# Fitting a minibinder to a CCCH zinc finger protein

How do you cover a greasy surface when charges crowd its edges? This site, on a CCCH zinc finger protein from Lamiales, mixes leucines and phenylalanines with aspartates, histidines and arginines. Burying the first group is generally rewarding, while burying the second costs energy unless a polar partner replaces the displaced water.

Target sequence: MLLQMNGNKEFDVPSLTLKESSGLELTHDDFHDLLDEALYESDDFRMYGYKVTRCPRRYRHNWMSCPFMHFGEKARRRDPRLYNYVGILCPDHKDGMCLRGDSCVFAHGAFEHWLHPDKYRTRMCNARAFCSRRVCFFAHSVQELRQETCYPWY

Starting sequence of the 66-residue minibinder: MSLKERFEKIVKYAEKNEIKNPIGKKILEILKKQVEKYSQEELKKSEDIVEHLRIKLRIFVPKLPQ

Backbone model:
Amino acid sequence: MLLQMNGNKEFDVPSLTLKESSGLELTHDDFHDLLDEALYESDDFRMYGYKVTRCPRRYRHNWMSCPFMHFGEKARRRDPRLYNYVGILCPDHKDGMCLRGDSCVFAHGAFEHWLHPDKYRTRMCNARAFCSRRVCFFAHSVQELRQETCYPWY
Amino acid sequence: MSLKERFEKIVKYAEKNEIKNPIGKKILEILKKQVEKYSQEELKKSEDIVEHLRIKLRIFVPKLPQ
């Protein structure tokens, strides 16, 4: 599997075919781990899956290094396609709590804010090509820059 | 309905959504091949694999059926 950091080359997932109970060089867990590494490079995953999708892993692992949601985790995000909230930080969201809960129309925390499709990669990263953040909110080239959504009431 | 029938509907729904992301396309391709190749009984033996693929496919298809 080849992962491309600079945007224009075709992303390719290995052509391995899962077989029931036999015939694979990789375990089911190894296949899914490789797929997950490829997901980190996807803008759609970062905006709509990161800490949104329930973690499908059945083994113990470091939640802080995992891109998926775990029940009880403060890093949980609402899916911005399914919940009607905007890319503006909620002024009332304190210690992971807002009295409006999941119905709130404002973003709860930095991940809901900066990974929102209205905000994601609308700013240049100061580190540019030297950025080592695994999930970076910001663009590393002009090709990655996205147009910011302006809210007429704000 | 059977697991196979359920996943046939999931694949058809996802195909109508014209996934543009290459990772999403590949996940759908893999899922479709599993559903086409295996019988209901065989799919039940690997139910967790196809369910795992459905969970990840939903990243690219926001209202993917359960």

All structures and binding outcomes here are computed, not measured in a laboratory. Every mutation is in the binder, and each mutant is built on and compared with the template, the best design so far.

## The loop before helix 2 and the binder's periphery

Q: Does Asn21→Ile strengthen the binder's hold on the target?

A: No, predicted binding gets weaker. In the template, this loop asparagine hydrogen-bonds to the target's Ser42. An isoleucine side chain cannot do that, which may explain the loss, although the mutant has no dependable pose to inspect.

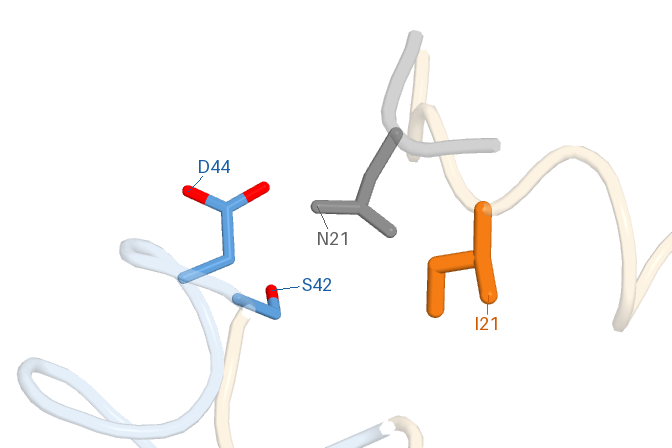
Asn21→Ile laid onto the template's pose near Ser42 and Asp44, with the old side chain gray, the new one orange and target residues blue. Each close-up shows one of several predicted models, with close polar atoms joined by dashes; some don't hold up in repeat predictions, and the text doesn't count them.

Q: Which binds more strongly, Asn21→Leu/Lys45→Ile/Lys63→Tyr or the template?

A: The template, by prediction. Position 21 again gives up the polar group that reaches the target's Ser42, while neither lysine has a steady contact to lose. The mutant's placement is uncertain, and the three effects cannot be separated.

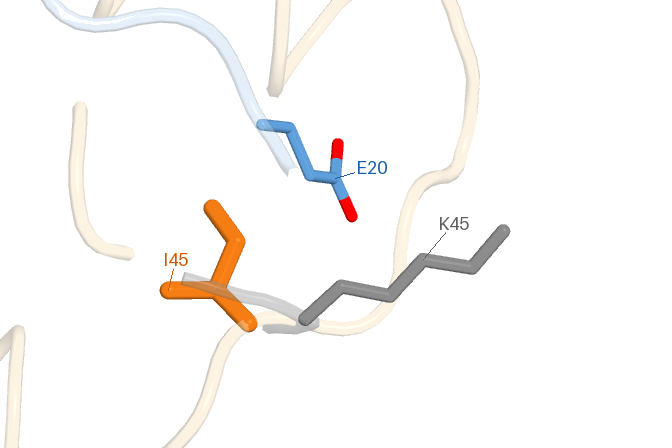
Lys45→Ile laid onto the template's pose, with the target's Glu20.

Q: What verdict does Gln34→Ile/Glu42→Arg/Lys45→Leu earn?

A: Unfavourable: computed binding goes down. Gln34, in helix 2, only grazes the target's Leu18, and the other two positions, in helix 3, have no lasting partner. No convincing complex emerges, and these sparse contacts don't explain why.

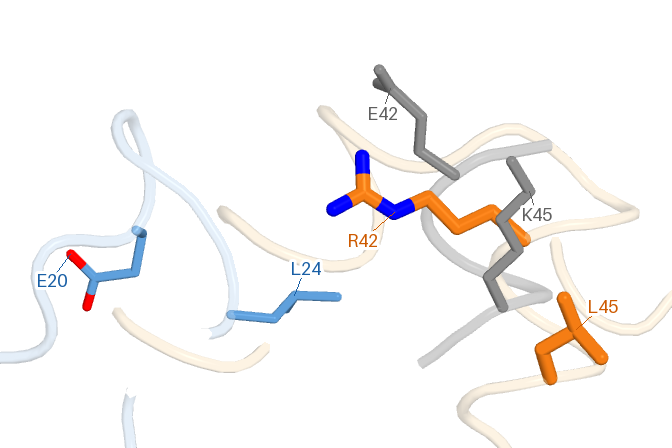
Glu42→Arg and Lys45→Leu, with the target's Glu20 and Leu24.

## The end of helix 3 and the tail

Q: Where does Ile59→Ala stand relative to the template?

A: Behind it in predicted binding. Ile59 rests against the target's Phe45 and Gly49, and a backbone hydrogen bond links it to the target's Arg81. Alanine could keep a backbone bond but offers far less nonpolar surface, so lost packing is the likely cause. The mutant's own pose is unresolved.

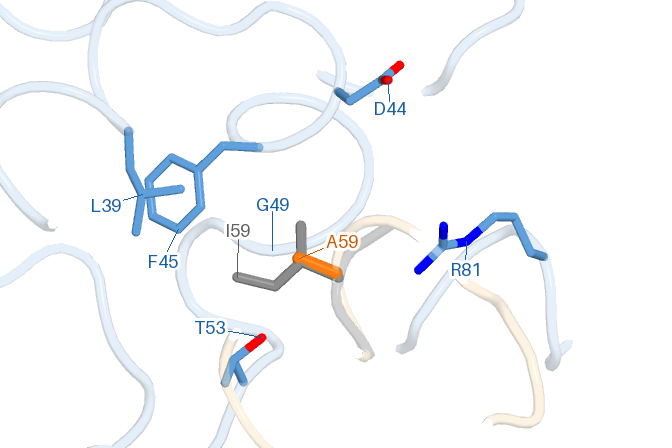
Ile59→Ala laid onto the template's pose, among target residues including Phe45, Gly49 and Arg81.

Q: In which direction does Pro62→Lys move binding?

A: Downward, in the model. Pro62 sits in the binder's tail and packs against the target's Arg81. Lysine trades a rigid ring for a flexible, positive chain near that arginine. Either feature could hurt, but the mutant docks too uncertainly to say.

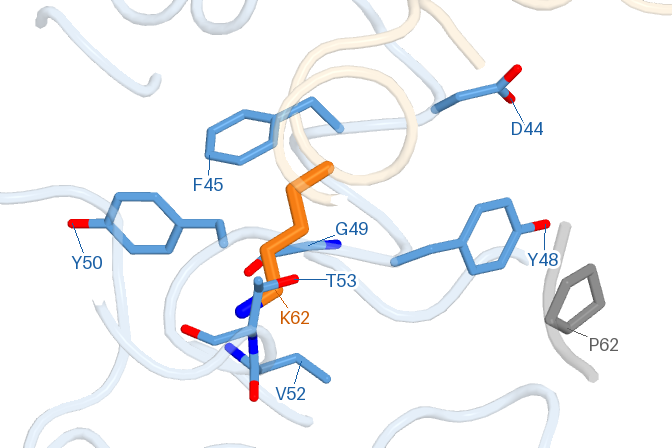
Pro62→Lys laid onto the template's pose, with target residues including Asp44, Phe45 and Tyr48.

Q: Does Val61→Pro gain or lose affinity?

A: It is predicted to lose affinity, and its position on the target becomes unclear. Val61 has no steady contact, but its neighbours Phe60 and Pro62 both touch the target. Proline may restrict the backbone in a way that misplaces them.

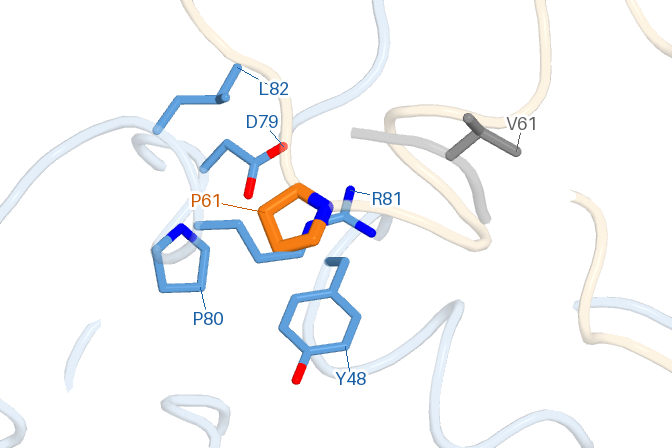
Val61→Pro laid onto the template's pose, near the target's Tyr48, Pro80 and Arg81.

## Along helices 2 and 3

Q: Does Ile27→Met/Glu42→Pro/Phe60→Tyr tighten the grip?

A: No, modelled binding weakens, with no reliable pose. In the template, Ile27 packs on the target's Leu35, Phe60 lies against its Leu39 and Asp44, and Glu42 has no steady partner. A more flexible side chain, a proline in a helix and an added hydroxyl are all possible culprits.

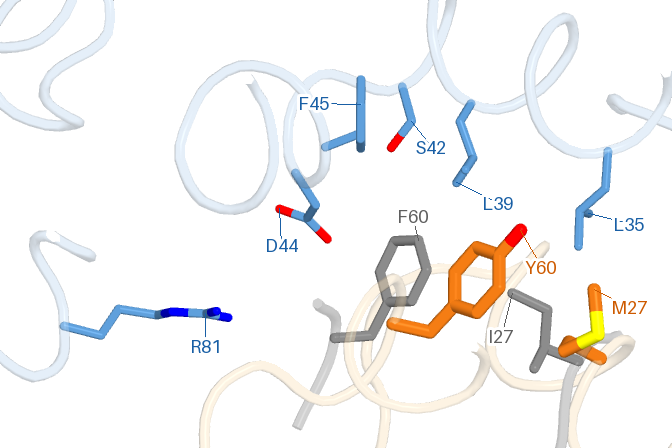
Phe60→Tyr and Ile27→Met laid onto the template's pose, near the target's Leu35, Leu39 and Asp44.

Q: How does Val50→Leu rank against the template?

A: The template is expected to bind more strongly. Val50, in helix 3, makes no consistent contact with the target, and the mutant finds no clear docking position. The interface contacts offer no explanation.

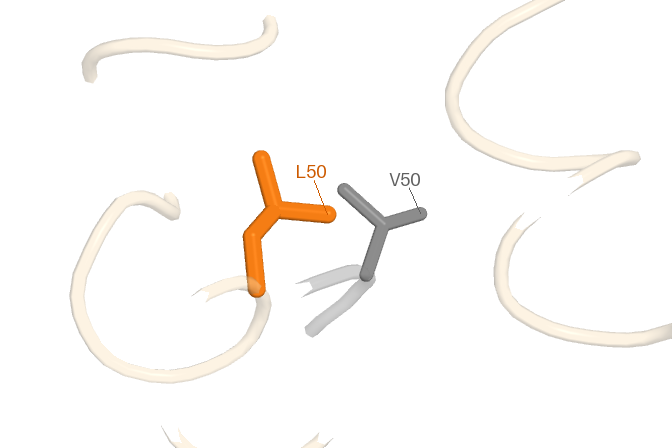
Val50→Leu, with no target residue close enough to be drawn.

Q: What is the verdict on Ile23→Leu/Ile55→Phe/Lys56→Phe?

A: Unfavourable, with predicted binding down. Ile23 packs on the target's Ala38 and Leu39, while Ile55 only brushes its Thr53 and Arg54. Lys56 does more: it hydrogen-bonds to the target's His32, forms a salt bridge with Asp36 and packs on Leu35, Leu39 and Phe68. Losing that amine is a plausible cost, but three mutations and an uncertain pose leave the blame open.

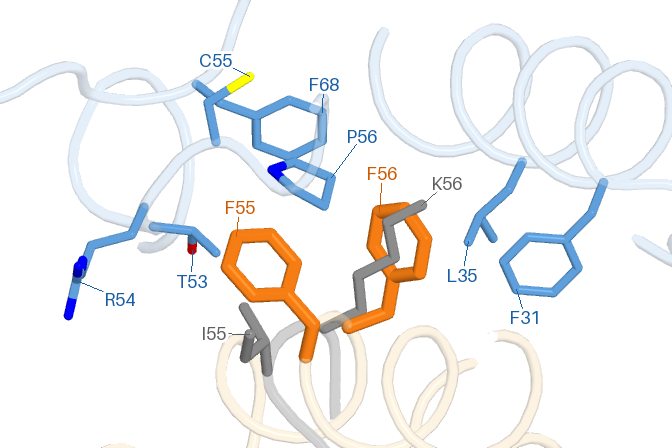
Lys56→Phe and Ile55→Phe, with target residues including Leu35, Thr53, Arg54 and Phe68.

Q: Is Ile23→Glu ahead of the template or behind it?

A: Behind, according to the prediction. Ile23, early in helix 2, covers the target's nonpolar Ala38 and Leu39. A carboxylate there would probably shed water without finding a partner, though no trustworthy pose shows this.

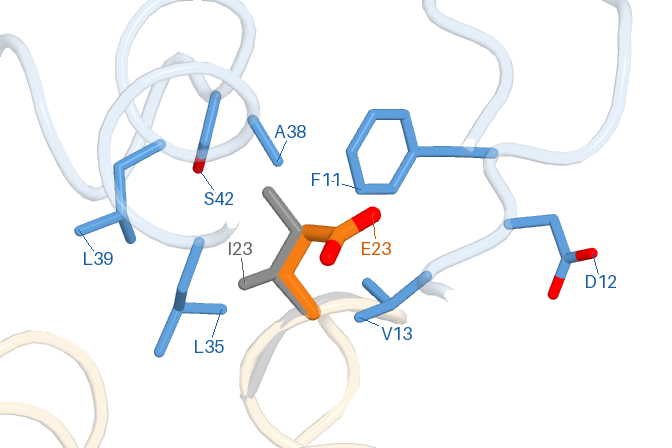
Ile23→Glu laid onto the template's pose, near target residues including Ala38, Leu39 and Ser42.

Q: Which way does binding go with Ile55→Pro?

A: Downward: computed binding deteriorates and the docking is ambiguous. Ile55 makes only glancing contact with the target's Thr53 and Arg54. Proline lacks the backbone NH that a helix needs, so it may distort helix 3 right beside the binder's Lys56.

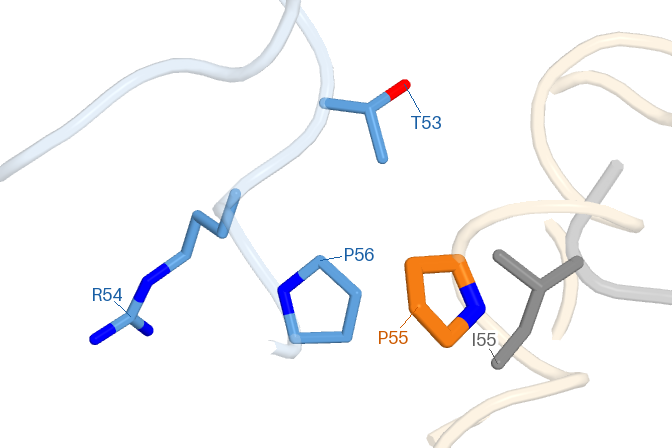
Ile55→Pro, with the target's Thr53, Arg54 and Pro56.

## The side facing His28 and the target's N-terminal loop

Q: Is affinity gained or lost with Ile49→Ser?

A: Gained, by prediction. Ile49, in helix 3, just skims the target's His28, and the serine has no steady contact. The binder shifts, bringing its Ile59 against the target's Asp44. Meanwhile the binder's Asn21 and His52 lose hydrogen bonds to Ser42 and His32, and its Ile27 leaves Leu35. These contacts don't readily explain the gain, though a smaller side chain may let the helix settle differently. Ser49 enters the template.

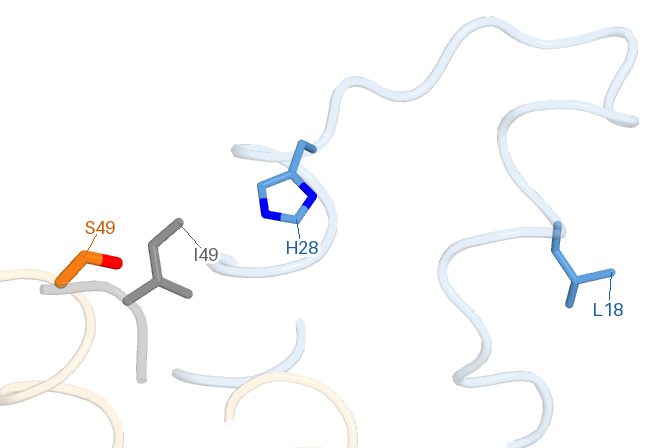
Ile49→Ser, with the target's Leu18 and His28.

Q: Does Lys26→Asn strengthen the hold?

A: Yes, predicted binding is much stronger. In this template Lys26, on helix 2, packs against the target's Leu35, whereas asparagine has no lasting contact. The pose moves again: the binder's Ile27 returns to Leu35, Asn21 regains its bond to Ser42, and His52 packs on His32. Its Lys56 and Ile59 lose packing on the target's Leu39 and Asp44, respectively. The benefit seems to come from reseating the binder, and this mutant becomes the template.

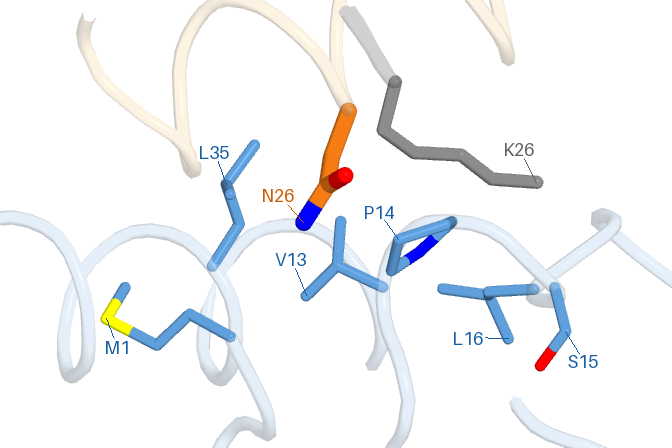
Lys26→Asn, with target residues including Val13, Leu16 and Leu35.

Q: Between Asn21→Asp/Asn26→Lys/Ser46→Ile and the template, which binds more strongly?

A: The mutant appears far stronger in the model. Asp21 keeps the hydrogen bond to the target's Ser42, but loses the one Asn21 makes to Asp44 and sits near that like charge. The restored Lys26 merely grazes the target's Phe11, so asparagine is evidently not essential there. Ile46, in helix 3, packs on the target's His28, where serine had no steady contact.

As the pose shifts, the binder's Ser49 forms hydrogen bonds with the target's His32 and its Ile23 reaches Ser42, while its Lys63 leaves the target's Leu82. The new contacts around the histidines are an appealing explanation, but no single mutation can take the credit. All three carry forward.

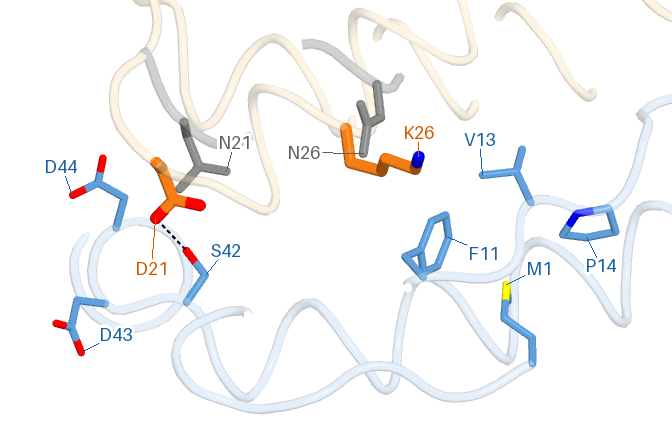
Asn21→Asp and Asn26→Lys, with target residues including Phe11, Ser42 and Asp44.

## Around the target's Leu35 and Asp36

Q: What verdict goes to Ile27→Ser?

A: Unfavourable: expected binding falls. Isoleucine packs against the target's Leu35, which the short, polar serine scarcely reaches. This spot on helix 2 seems to need enough hydrophobic bulk to meet the leucine.

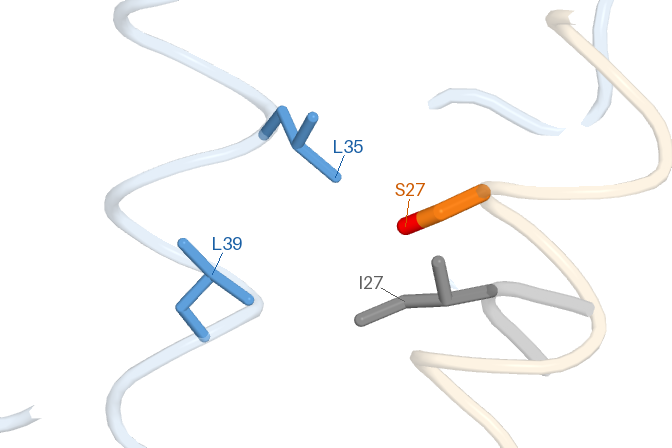
Ile27→Ser, with the target's Leu35 and Leu39.

Q: Where does Lys56→Phe stand on its own?

A: Far behind the template in predicted binding. Phenylalanine packs against the target's Leu35, Leu39, Pro56 and Phe68, but cannot replace lysine's hydrogen bond to His32 or its salt bridge with Asp36. The binder also shifts, pulling its Ile30 off the target's Phe31 and its Ile46 and Ser49 off His28. Extra nonpolar contact apparently fails to repay the lost polar anchor and the disturbed fit.

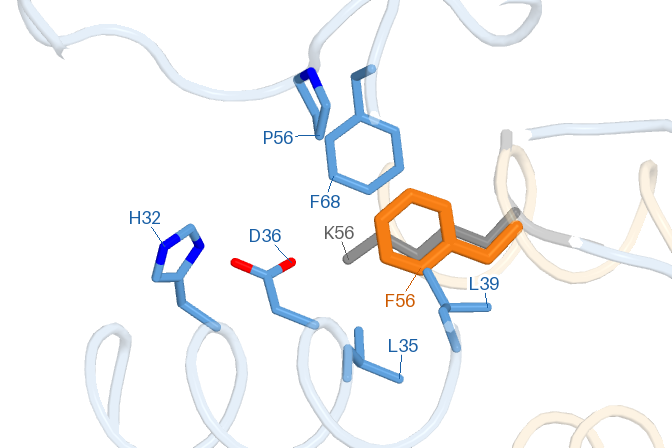
Lys56→Phe, with target residues including His32, Asp36, Leu39 and Phe68.

Q: In which direction does Ile23→Tyr/Gln34→Val/Lys56→His take binding?

A: Downward, as computed. Tyr23 still covers the target's Ala38 and Leu39, and adds a hydrogen bond to the backbone of Leu35. Position 34 swaps the target's Leu16 for Val13. His56 packs on the target's Leu35 and Leu39 and hydrogen-bonds to Asp36, but the salt bridge and the bond to His32 are gone.

In the shifted pose, the binder's His52 gains a bond to Asp36 and its Ile59 meets Leu39, while its Ile27, Ile30 and Ser49 lose their packing. The result fits a preference for lysine at 56, though the other mutations may contribute.

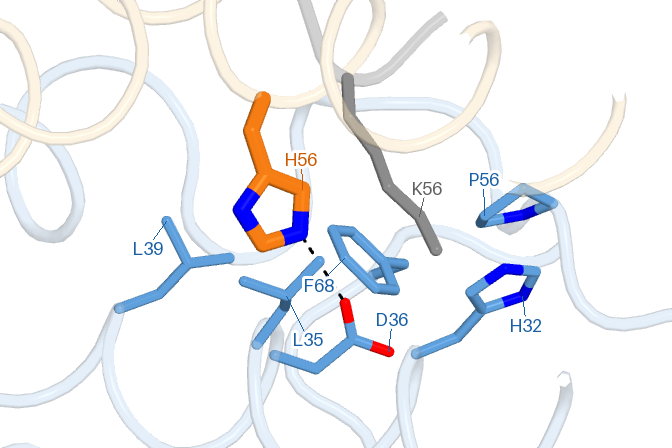
Lys56→His, with target residues including His32, Leu35, Asp36 and Leu39.

## What this target wants

The best design is the Asn21→Asp/Asn26→Lys/Ser46→Ile mutant, which differs from the start by Asn21→Asp/Ser46→Ile/Ile49→Ser. It has a confidently modelled interface and is predicted to bind far better than the starting design.

Final sequence: MSLKERFEKIVKYAEKNEIKDPIGKKILEILKKQVEKYSQEELKKIEDSVEHLRIKLRIFVPKLPQ

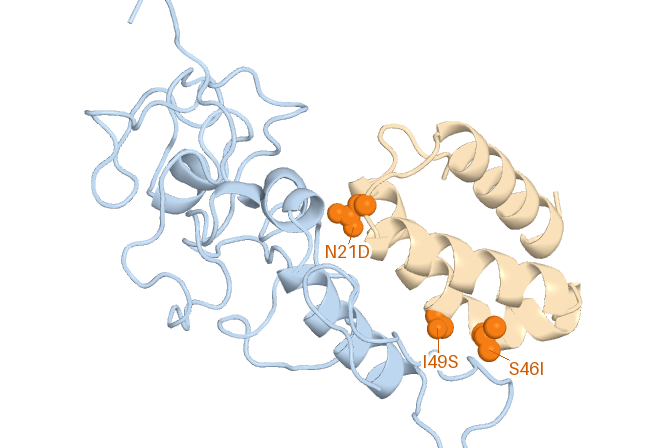
The final complex, with the target pale blue, the binder pale orange and side chains that differ from the start as orange spheres.

The predictions favor hydrophobic packing held in register by a few polar groups. On the binder's helix 2, Ile23 and Ile27 cover the target's Ala38, Leu39 and Leu35, and Ile30 meets its Val13 and Phe31. On helix 3, Ile59 lies against the target's Phe45, Tyr48 and Gly49, and Phe60 against its Leu39, with the tail's Pro62 on the target's Arg81.

Among polar positions, the clearest preference is the binder's Lys56, whose long chain packs while its amine pairs with the target's His32 and Asp36. Position 21 favors a small hydrogen-bonding partner for the target's Ser42. A small, polar Ser49 suits the target's His28 and His32, with Ile46 packing alongside. The binder's His52 on the target's His32 and Pro56, and its Asp48 paired with Arg58, also contribute contacts, though neither is mutated here.

The models argue against a greasy residue at 21, an acid at 23, a small side chain at 27 or 59, an aromatic at 56, lysine at 62, and proline at 55 or 61. Even a position that hardly touches the target can reseat the binder, so judge each mutation by the whole predicted interface.